# Mutating an antibody Fv against an archaeal OB domain

A binder at this site must accommodate an aromatic tryptophan side chain surrounded by charges of both signs, with lysines and arginines close to acidic loops. The target is an OB domain-containing protein from a Candidatus Woesearchaeota archaeon. All structures and binding effects here are model predictions, and experiments might show otherwise.

Target: MPIEQPPKQQFKKRDPSKQVLVKNLDKDMKRISLVGTIVTKNDSILSFLLDDGTGTVNVIINDADLFGQLTEGQIVRVMGRIWGEEADIEIQGDIVQDFSKLDMTLFKQVFS

Starting design: VH: EVQLVESGGGLVQPGKSLKLSCEASGFDFSKSGFHWVRQAPGRGLESVAYINAKGDKIKYADAVKGRFTVSRDNAKNLLFLQMNILKSEDTAMYYCARGKNRLQYWGQGTMVTVSS VL: DIQMTQSPSSLPASLGDRVTINCQASQDIDGPVNWYQQKPGKAPKLLIYYLSNLADGVPSRFSGSGSGRDSSFTISSLESEDIGSYYCQQADDSPYTFGPGTKLEIK

Predicted complex (target, then binder):
């Protein structure tokens, strides 16, 4: 029997995110998804360096509450928009998801 | 210090050509894209041409497509705008501006006047 | 091409006022909007990029926000050096088009 899904809210008209590696970033890929480790944070400009093992890229999170929840060494998935120059590619991050095993274990302990 | 200096503007008759130059210093020119942005007297801003760092991706505003050609010489840190078949509506201050998605650095501009 | 509109075209205001300038795209762009200040006789200066990010050295009294087709630029407390024209620019799709500008005047 088919199950009818509830309608979803559509807020945006833009390209879907593509799962990529830092080494393969192409500025024509407007929206992307990356998984990597937060290496350094710069609190004054709300940015961090993401390392996925193939390279590093700066990610800007202009949401101070979200940025403040992030820690160096955390493994995250970042979804956002490619921004900047060819040699200075940056990501405007819209969504950051915790992908750390330690964080997931700790999260279950805290909320169970 | 990032510096961009435009040159080559002047008074020219309709239908004629001019070539603008922008000389860059204080950064690695070969790793930056550029816009030519114009502003008619008392009017707003218009990006007329974009060229990426390698020079293999170029975009033009519709109003200048087929008449203007942007190019670059990465060995000499020079950006060019060849303007052909000039019209009175091309009269403007022409700026070179460093960047793609945001224009952080601008030159002082060079004035182009197209008049009979 | 994406067309940008701005309102108001001219904005007289007093020192200390909260000032807001609006910009609208001809289609949903959701985020990649920049704001520039241009003082008379000078080249434009980048103030805000990607909707809400302050450019280097820009005072915190400047801010931006928006969603969809709409974006806004705010000066929380107007200062005398803020006289000039303000332009939005979409950077969603080439050519990256500017709004027509808003002339901010101190009363």
């Amino acid at each position: 029997m088919p199950i009818e899904q509830p309608p979803k809210q559509q807020f945006k008209k833009r390209d879907p995110s593509k799962q990529v590696l830092v080494k393969n970033l192409d500025k024509d890929m407007k929206r992307i998804s990356l998984v990597g480790t937060i290496v350094t944070k710069n609190d004054s400009i709300l940015s961090f360096l993401l390392d996925d093992g193939t390279g590093t890229v700066n990610v800007i999170i202009n949401d101070a509450d979200l940025f403040g929840q992030l820690t160096e060494g955390q493994i995250v998935r970042v979804m956002g928009r490619i921004w900047g120059e060819e040699a200075d590619i940056e990501i405007q991050g819209d969504i950051v998801q915790d992908f750390s095993k330690l964080d997931m274990t700790l999260f279950k302990q805290v909320f169970s | 210090e990032v510096q961009l200096v435009e040159s080559g503007g002047g008074l020219v008759q309709p239908g004629k050509s001019l070539k603008l130059s922008c000389e860059a210093s204080g950064f690695d020119f070969s790793k930056s894209g550029f816009h030519w942005v114009r502003q008619a007297p008392g009017r707003g801003l218009e990006s007329v041409a974009y060229i990426n760092a390698k020079g293999d991706k170029i975009k033009y505003a519709d109003a200048v497509k087929g008449r203007f050609t942007v190019s670059r010489d990465n060995a000499k840190n020079l950006l060019f705008l060849q303007m052909n078949i000039l019209k009175s509506e091309d009269t403007a201050m022409y700026y070179c501006a460093r960047g793609k998605n945001r224009l952080q650095y601008w030159g002082q501009g060079t004035m182009v006047t197209v008049s009979s | 091409d994406i067309q940008m509109t701005q309102s108001p075209s001219s904005l007289p205001a007093s020192l200390g006022d909260r000032v807001t300038i609006n910009c609208q795209a001809s289609q949903d762009i959701d985020g990649p909007v920049n704001w520039y200040q241009q003082k008379p006789g000078k080249a434009p200066k980048l103030l805000i990029y990607y909707l809400s990010n302050l450019a280097d050295g820009v005072p915190s009294r400047f801010s931006g926000s928006g969603s969809g087709r709409d974006s806004s630029f705010t000066i929380s407390s107007l200062e005398s050096e803020d006289i000039g024209s303000y332009y939005c620019q979409q950077a969603d799709d080439s050519p990256y088009t500017f709004g027509p500008g808003t002339k901010l005047e101190i009363k």

Numbering is sequential along each chain. Binder residues are marked VH or VL, and unmarked residues belong to the target. Each mutant is built from and compared with the working design, the best so far, which changes only where stated.

## VH K57N, G99E, N101L and VL A91V

VH Lys57 pairs with Asp28 near Lys27, and VH Gly99 grazes Glu85. VH Asn101 and VL Ala91 flank Trp83, hydrogen-bonding to Gly84 and Arg81 respectively. Mutating them together gives a predicted loss. No reliable pose emerges, so the cause stays unresolved.

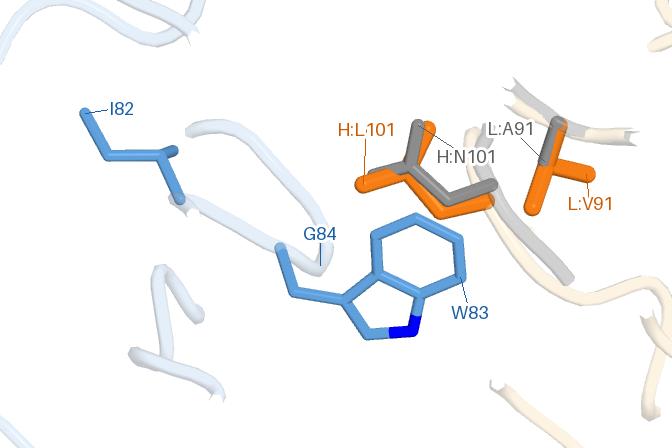
VH N101L and VL A91V overlaid on the earlier pose near Ile82, Trp83 and Gly84, with old side chains gray, new ones orange and target residues blue. These views use one predicted model apiece and draw its polar contacts as dashes; the description keeps to bonds found in a majority of the models.

## VL N34S

VL Asn34 lightly touches Trp83. With serine there, the Fv is predicted to bind worse. Its placement is uncertain, but the shorter side chain may leave the indole less supported.

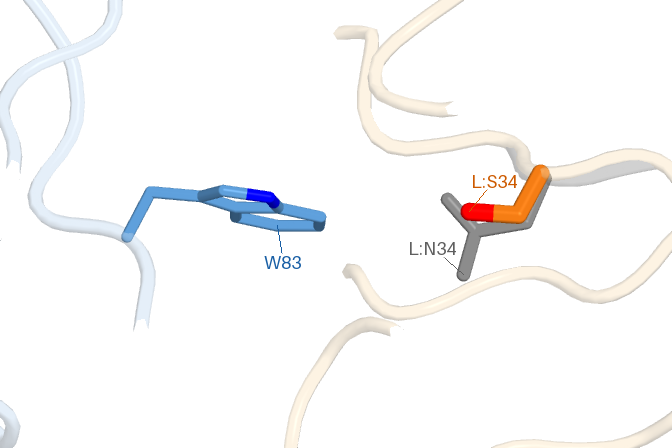
VL N34S beside Trp83, overlaid on the earlier pose.

## VL Y50W

VL Tyr50 rests against Arg81, Trp83 and Gln92. Tryptophan is predicted to be harmful. The model cannot place this mutant confidently, and the larger ring may fit poorly among these neighbors.

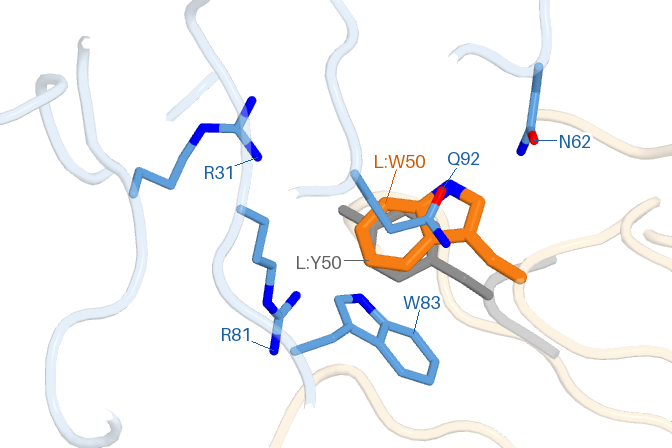
VL Y50W with Arg81, Trp83 and Gln92.

## VH N101D, R102H and VL D30L, Y49G

VH Asn101 contacts Trp83 and Gly84, VH Arg102 pairs with Glu90, VL Asp30 pairs with Arg14, and VL Tyr49 skims Ile60, Trp83 and Gln92. The combination is a predicted loss. Without a dependable pose, forfeited charge pairing is only one possible cause.

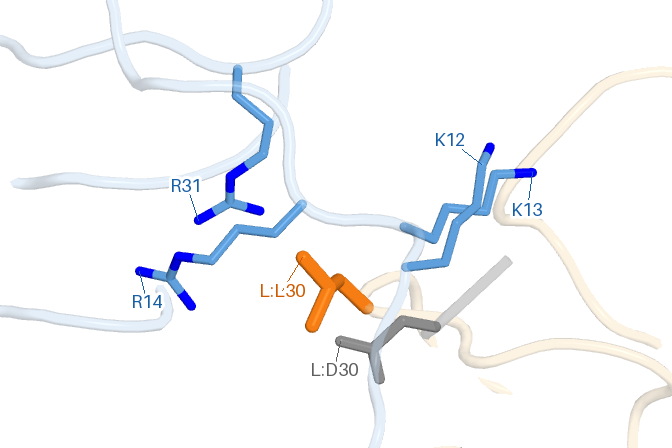
VL D30L near Lys13, Arg14 and Arg31.

## VL Y49F and A91Y

VL Tyr49 brushes Trp83, while VL Ala91 sits against it. This mutant is predicted to bind far worse. Its pose is unresolved, though tyrosine may crowd a space suited to alanine.

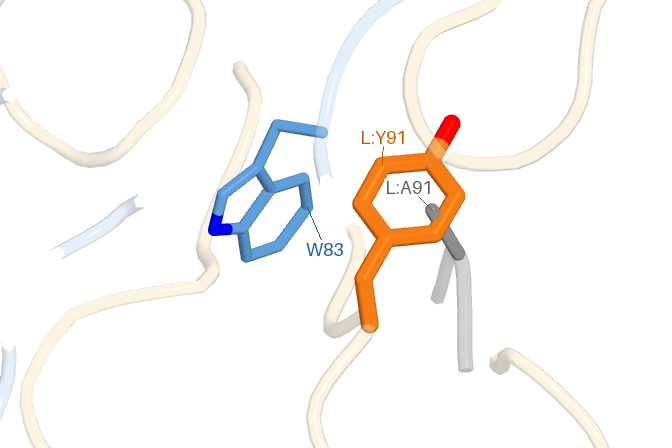
VL A91Y beside Trp83.

## VH S32R and K100H

VH Ser32 just reaches Glu85, to which the VH Lys100 backbone hydrogen-bonds. The pair brings a large predicted gain and becomes the working design.

VH Arg32 forms salt bridges with Glu85 and Asp88, and VH His100 hydrogen-bonds to Lys27, although VL Asp30 stops packing against Arg14. Positive charge probably serves better facing the acidic loop than near Lys27, but neither mutation is tested alone.

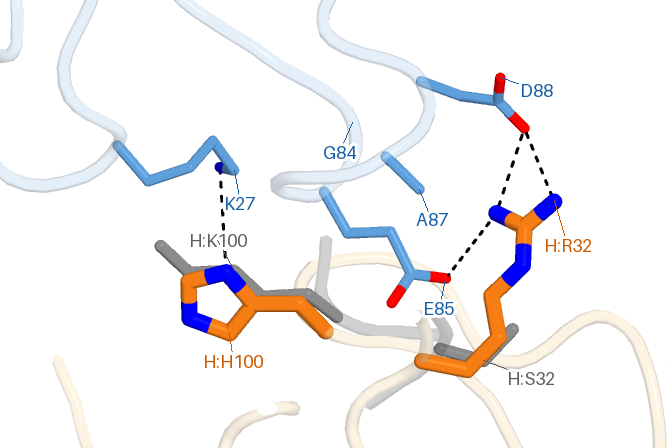
VH S32R and K100H with Lys27, Glu85 and Asp88.

## VH G99K and VL S52M

VH Gly99 borders Glu85, and VL Ser52 hydrogen-bonds to Asn62. A large predicted loss follows. Methionine merely packs against Asn62, and lysine hardly engages Glu85. The VH Arg32–Glu85 and VH Asn101–Gly84 bonds disappear, perhaps outweighing new contacts with Glu86 and Glu90.

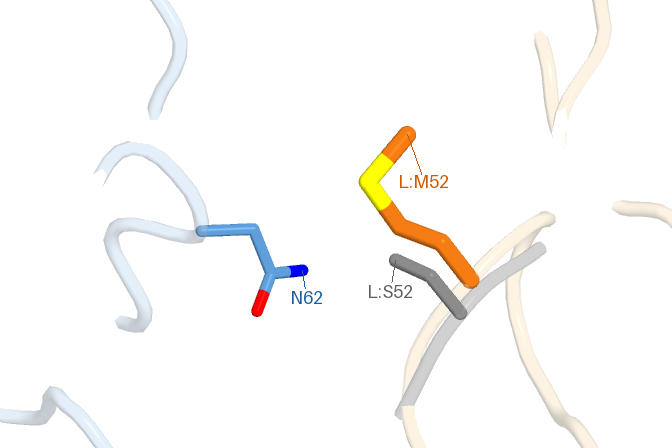
VL S52M beside Asn62.

## VH G99S and VL Y49W

VH Gly99 grazes Glu85, and VL Tyr49 skirts Ile60, Trp83, Glu90 and Gln92. These mutations are predicted to be very harmful. Tryptophan packs against Ile60 and Trp83, but serine makes no lasting contact and VH Arg32 releases Glu85. The extra packing may come at the expense of fit elsewhere.

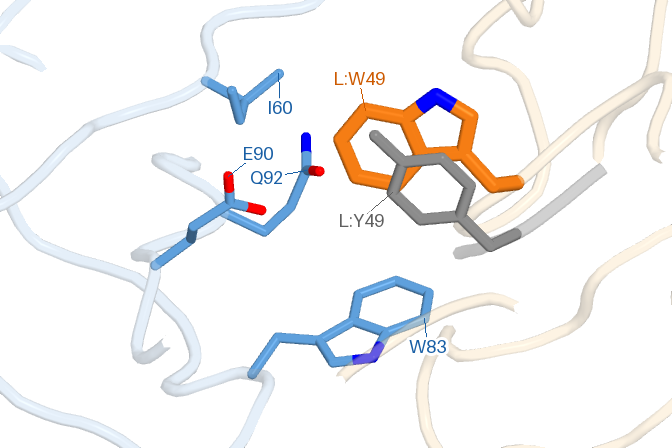
VL Y49W with Ile60, Trp83, Glu90 and Gln92.

## VH G33N, G99L and VL D30A, Y50H

VH Gly33 bonds through its backbone to Glu85, which VH Gly99 brushes. VL Asp30 pairs with Arg14, Arg31 and Arg81, and VL Tyr50 contacts Trp83 and Gln92. The mutant is predicted to bind much worse.

The pose shifts. Histidine keeps the ring contacts, but alanine cannot form salt bridges, and the VH Arg32–Glu85 and VH Lys57–Asp28 pairs also break. Weaker charge matching probably contributes.

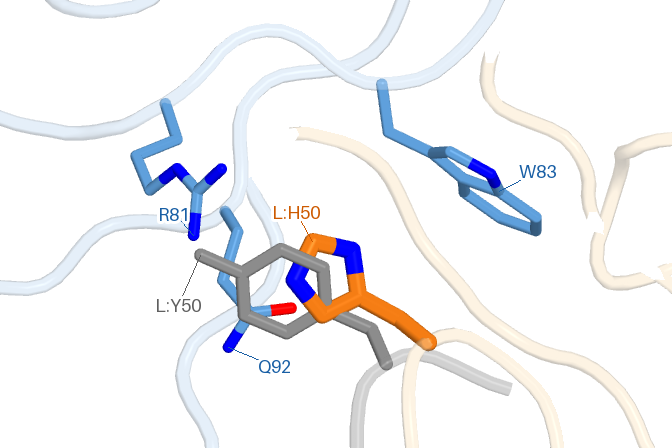
VL Y50H with Arg81, Trp83 and Gln92.

## VL Y49L and N53D

VL Tyr49 lies at the edge of Trp83, and VL Asn53 hydrogen-bonds to Asn62 and Gln92. The result is a large predicted loss. Leucine packs against Trp83 and aspartate retains Gln92, but both VL Asp53 and VL Ser52 lack bonds to Asn62. Removing the amide donor may unsettle this polar patch.

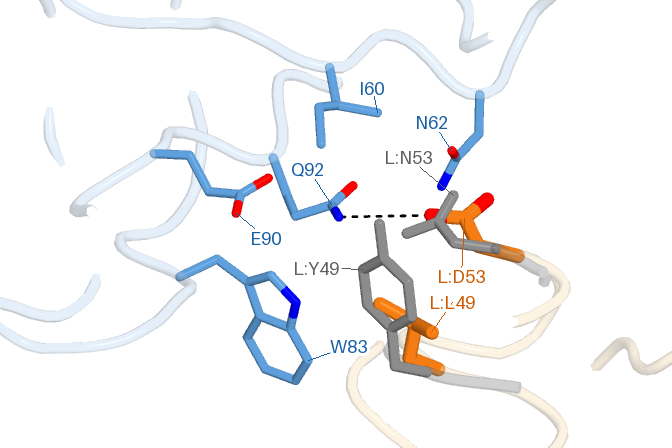
VL Y49L and N53D with Asn62, Trp83 and Gln92.

## VL D93E

VL Asp93 has no persistent target contact. Glutamate is predicted to be harmless, with no clear benefit, and is not kept. It preserves the charge and likewise finds no steady partner.

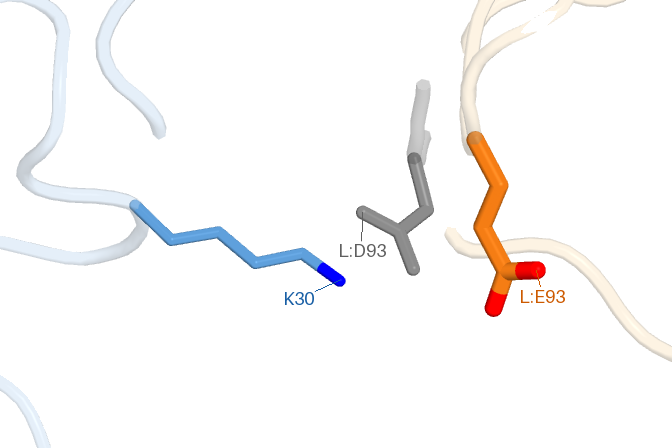
VL D93E near Lys30.

## VH N52Y, K57L and VL N53G, D93K

VH Asn52 grazes Glu86, VH Lys57 pairs with Asp28, VL Asn53 bonds to Asn62 and Gln92, and VL Asp93 has no stable partner. Together the mutations are predicted to be strongly harmful. No trustworthy pose results, though leucine and glycine cannot reproduce the original polar bonds.

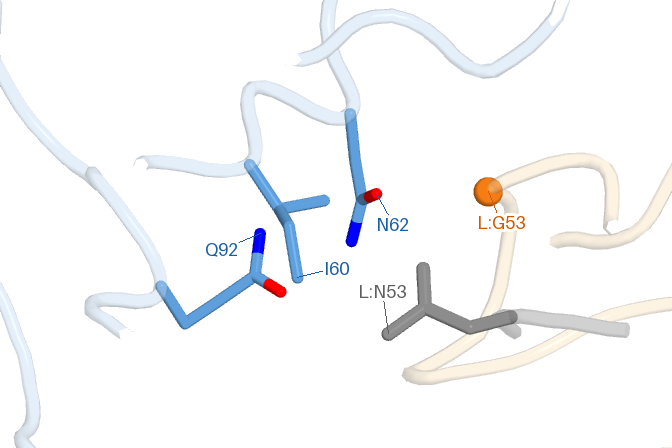
VL N53G near Ile60, Asn62 and Gln92.

## VH L103M

VH Leu103 makes no sustained contact with the target. Methionine gives a predicted gain and enters the working design. It also stays off the interface, yet VH His100 now packs against Lys27, and VH Arg102 and VL Tyr49 against Trp83. The effect is probably indirect, through the seating of the loop.

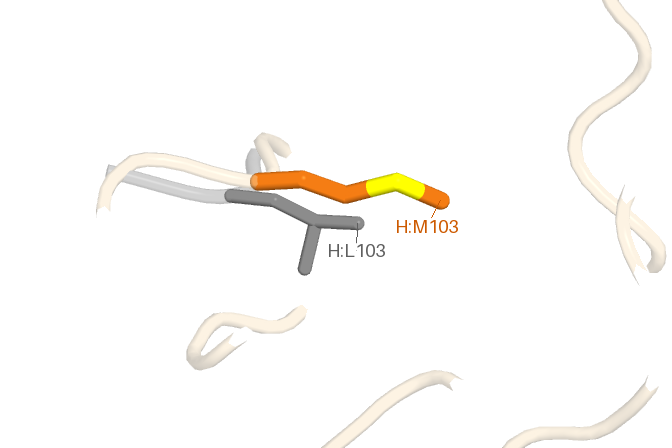
VH L103M, with no target residue close enough to draw.

## VH A53D and N101Q

VH Ala53 just touches Glu86. VH Asn101 packs against Trp83 and hydrogen-bonds to Lys27 and the Gly84 backbone. This mutant is predicted to bind far worse.

Glutamine keeps those contacts, but VH Arg32 loses Glu85, and VH Arg102 and VL Tyr49 loosen from Trp83. The new aspartate lies near Glu86 and may be repelled.

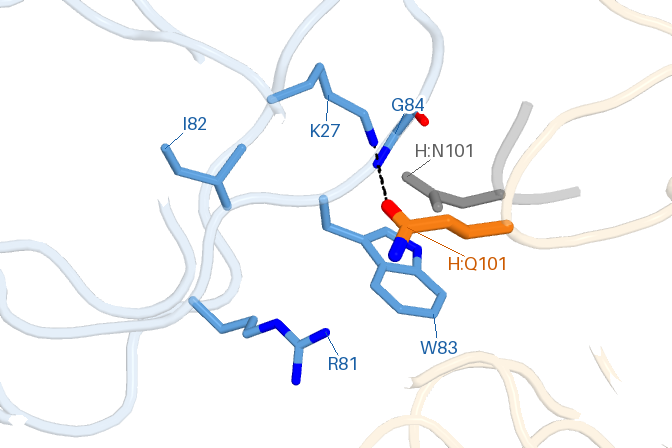
VH N101Q with Lys27, Trp83 and Gly84.

## VH R102K

VH Arg102 lies against Trp83 and pairs with Glu90. Lysine produces a large predicted loss despite its matching charge. It misses Glu90 and only brushes Trp83, while VH His100 and VH Asn101 lose their hydrogen bonds to Lys27. The mutation may therefore disturb the surrounding loop.

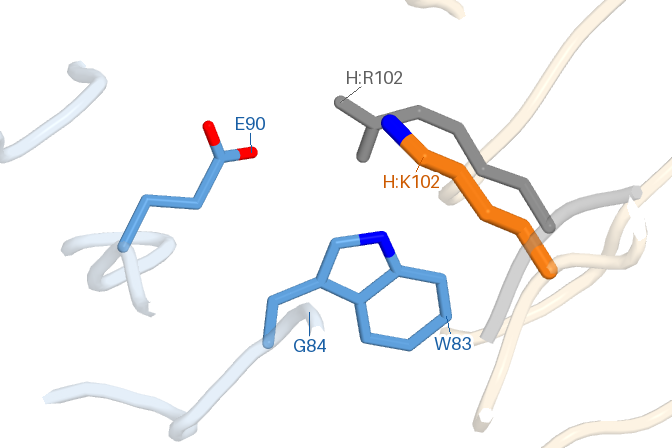
VH R102K with Trp83, Gly84 and Glu90.

## VH N101Q

VH Asn101 contacts Lys27, Trp83 and Gly84. On its own, glutamine is predicted to be harmful. Its contacts match those of asparagine, but VH His100 stops packing against Lys27, possibly displaced by the longer neighbor. The steeper loss with VH A53D suggests that the aspartate adds its own cost.

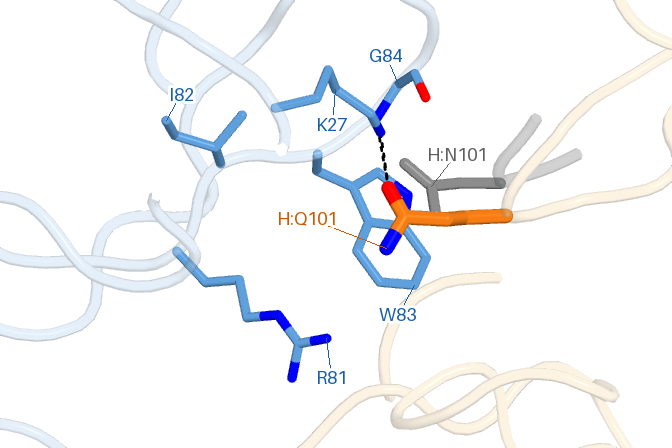
VH N101Q with Lys27, Ile82, Trp83 and Gly84.

## VH R32Q, K57R, G99T and VL D30T

VH Arg32 pairs with Glu85 and Asp88, VH Lys57 with Asp28, and VL Asp30 with Arg31, while VH Gly99 skims Glu85. The mutant is predicted to bind much worse. Its pose is uncertain, but neutralizing VH Arg32 and VL Asp30 is a plausible cause.

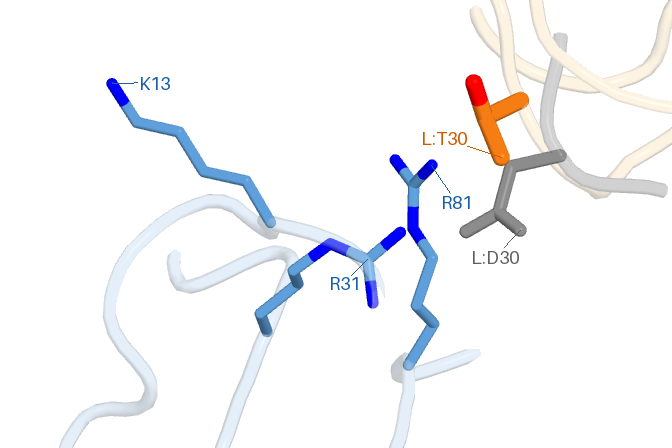
VL D30T near Lys13, Arg31 and Arg81.

## VH N52D, N101Q, R102S and VL P32A

VH Asn52 brushes Glu86. VH Asn101, VH Arg102 and VL Pro32 all pack against Trp83, with VH Asn101 also bonding to Lys27 and Gly84, and VH Arg102 to Glu90. The combination is predicted to be helpful and becomes the working design.

VH Asp52 forms a salt bridge with Lys27. VH Gln101 now bonds to the Ile82 and Gly84 backbone, VH His100 switches its hydrogen bond to Gly84, and VL Asp30 pairs with Arg81. These contacts apparently offset the lost VH salt bridges to Glu85 and Glu90. Smaller neighbors may give glutamine room it previously lacked, but no single mutation can be credited.

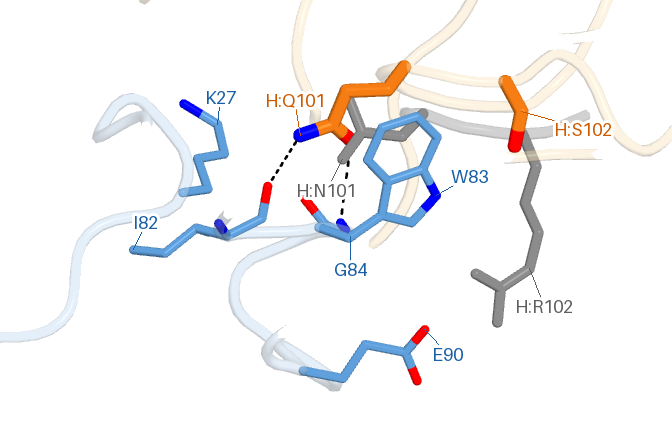
VH N101Q and R102S with Ile82, Trp83, Gly84 and Glu90.

## The final design

The best design carries VH S32R, N52D, K100H, N101Q, R102S and L103M, plus VL P32A. It has a confidently modelled interface and is predicted to bind far better than the start.

Final design: VH: EVQLVESGGGLVQPGKSLKLSCEASGFDFSKRGFHWVRQAPGRGLESVAYIDAKGDKIKYADAVKGRFTVSRDNAKNLLFLQMNILKSEDTAMYYCARGHQSMQYWGQGTMVTVSS VL: DIQMTQSPSSLPASLGDRVTINCQASQDIDGAVNWYQQKPGKAPKLLIYYLSNLADGVPSRFSGSGSGRDSSFTISSLESEDIGSYYCQQADDSPYTFGPGTKLEIK

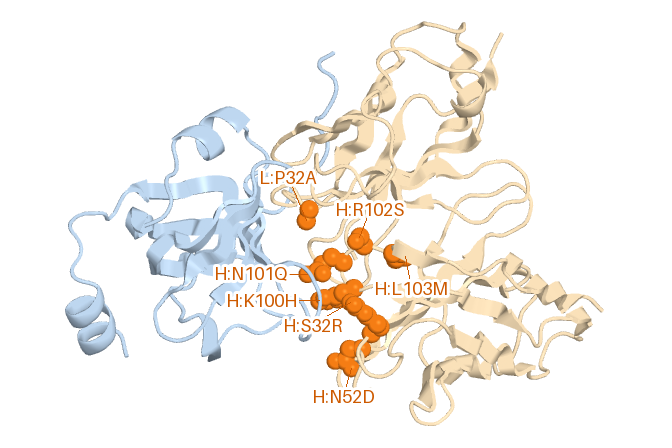
The final complex, with the target pale blue, the binder pale orange and side chains that differ from the start as orange spheres.

## What the predictions favor

The predictions favor enclosing Trp83 with VH Gln101 and VL Asn34, Tyr49, Tyr50 and Ala91. Around this core, charges match locally: VH Arg32 meets Asp88, VH Asp52 meets Lys27, and VH Lys57 meets Asp28. VL Asp28, Asp30, Asp92 and Asp93 face the basic patch of Arg14, Lys30, Arg31 and Arg81.

Neutral polar side chains suit the remainder, with VH His100 and VH Gln101 bonding to the backbone around Gly84, and VL Ser52 and VL Asn53 covering Asn62 and Gln92. Away from the interface, methionine is preferred to leucine at VH 103.

The predictions disfavor enlarging VL Tyr50, shortening VL Asn34 and probably placing an acid at VH 53. Every mutant altering VH Gly99 or VL Asp30, Tyr49, Ala91 or Asn53 is a predicted loss, though always with other mutations present. VH 101 and 102 are best varied together with their surroundings, since even conservative single mutations there are predicted to be harmful.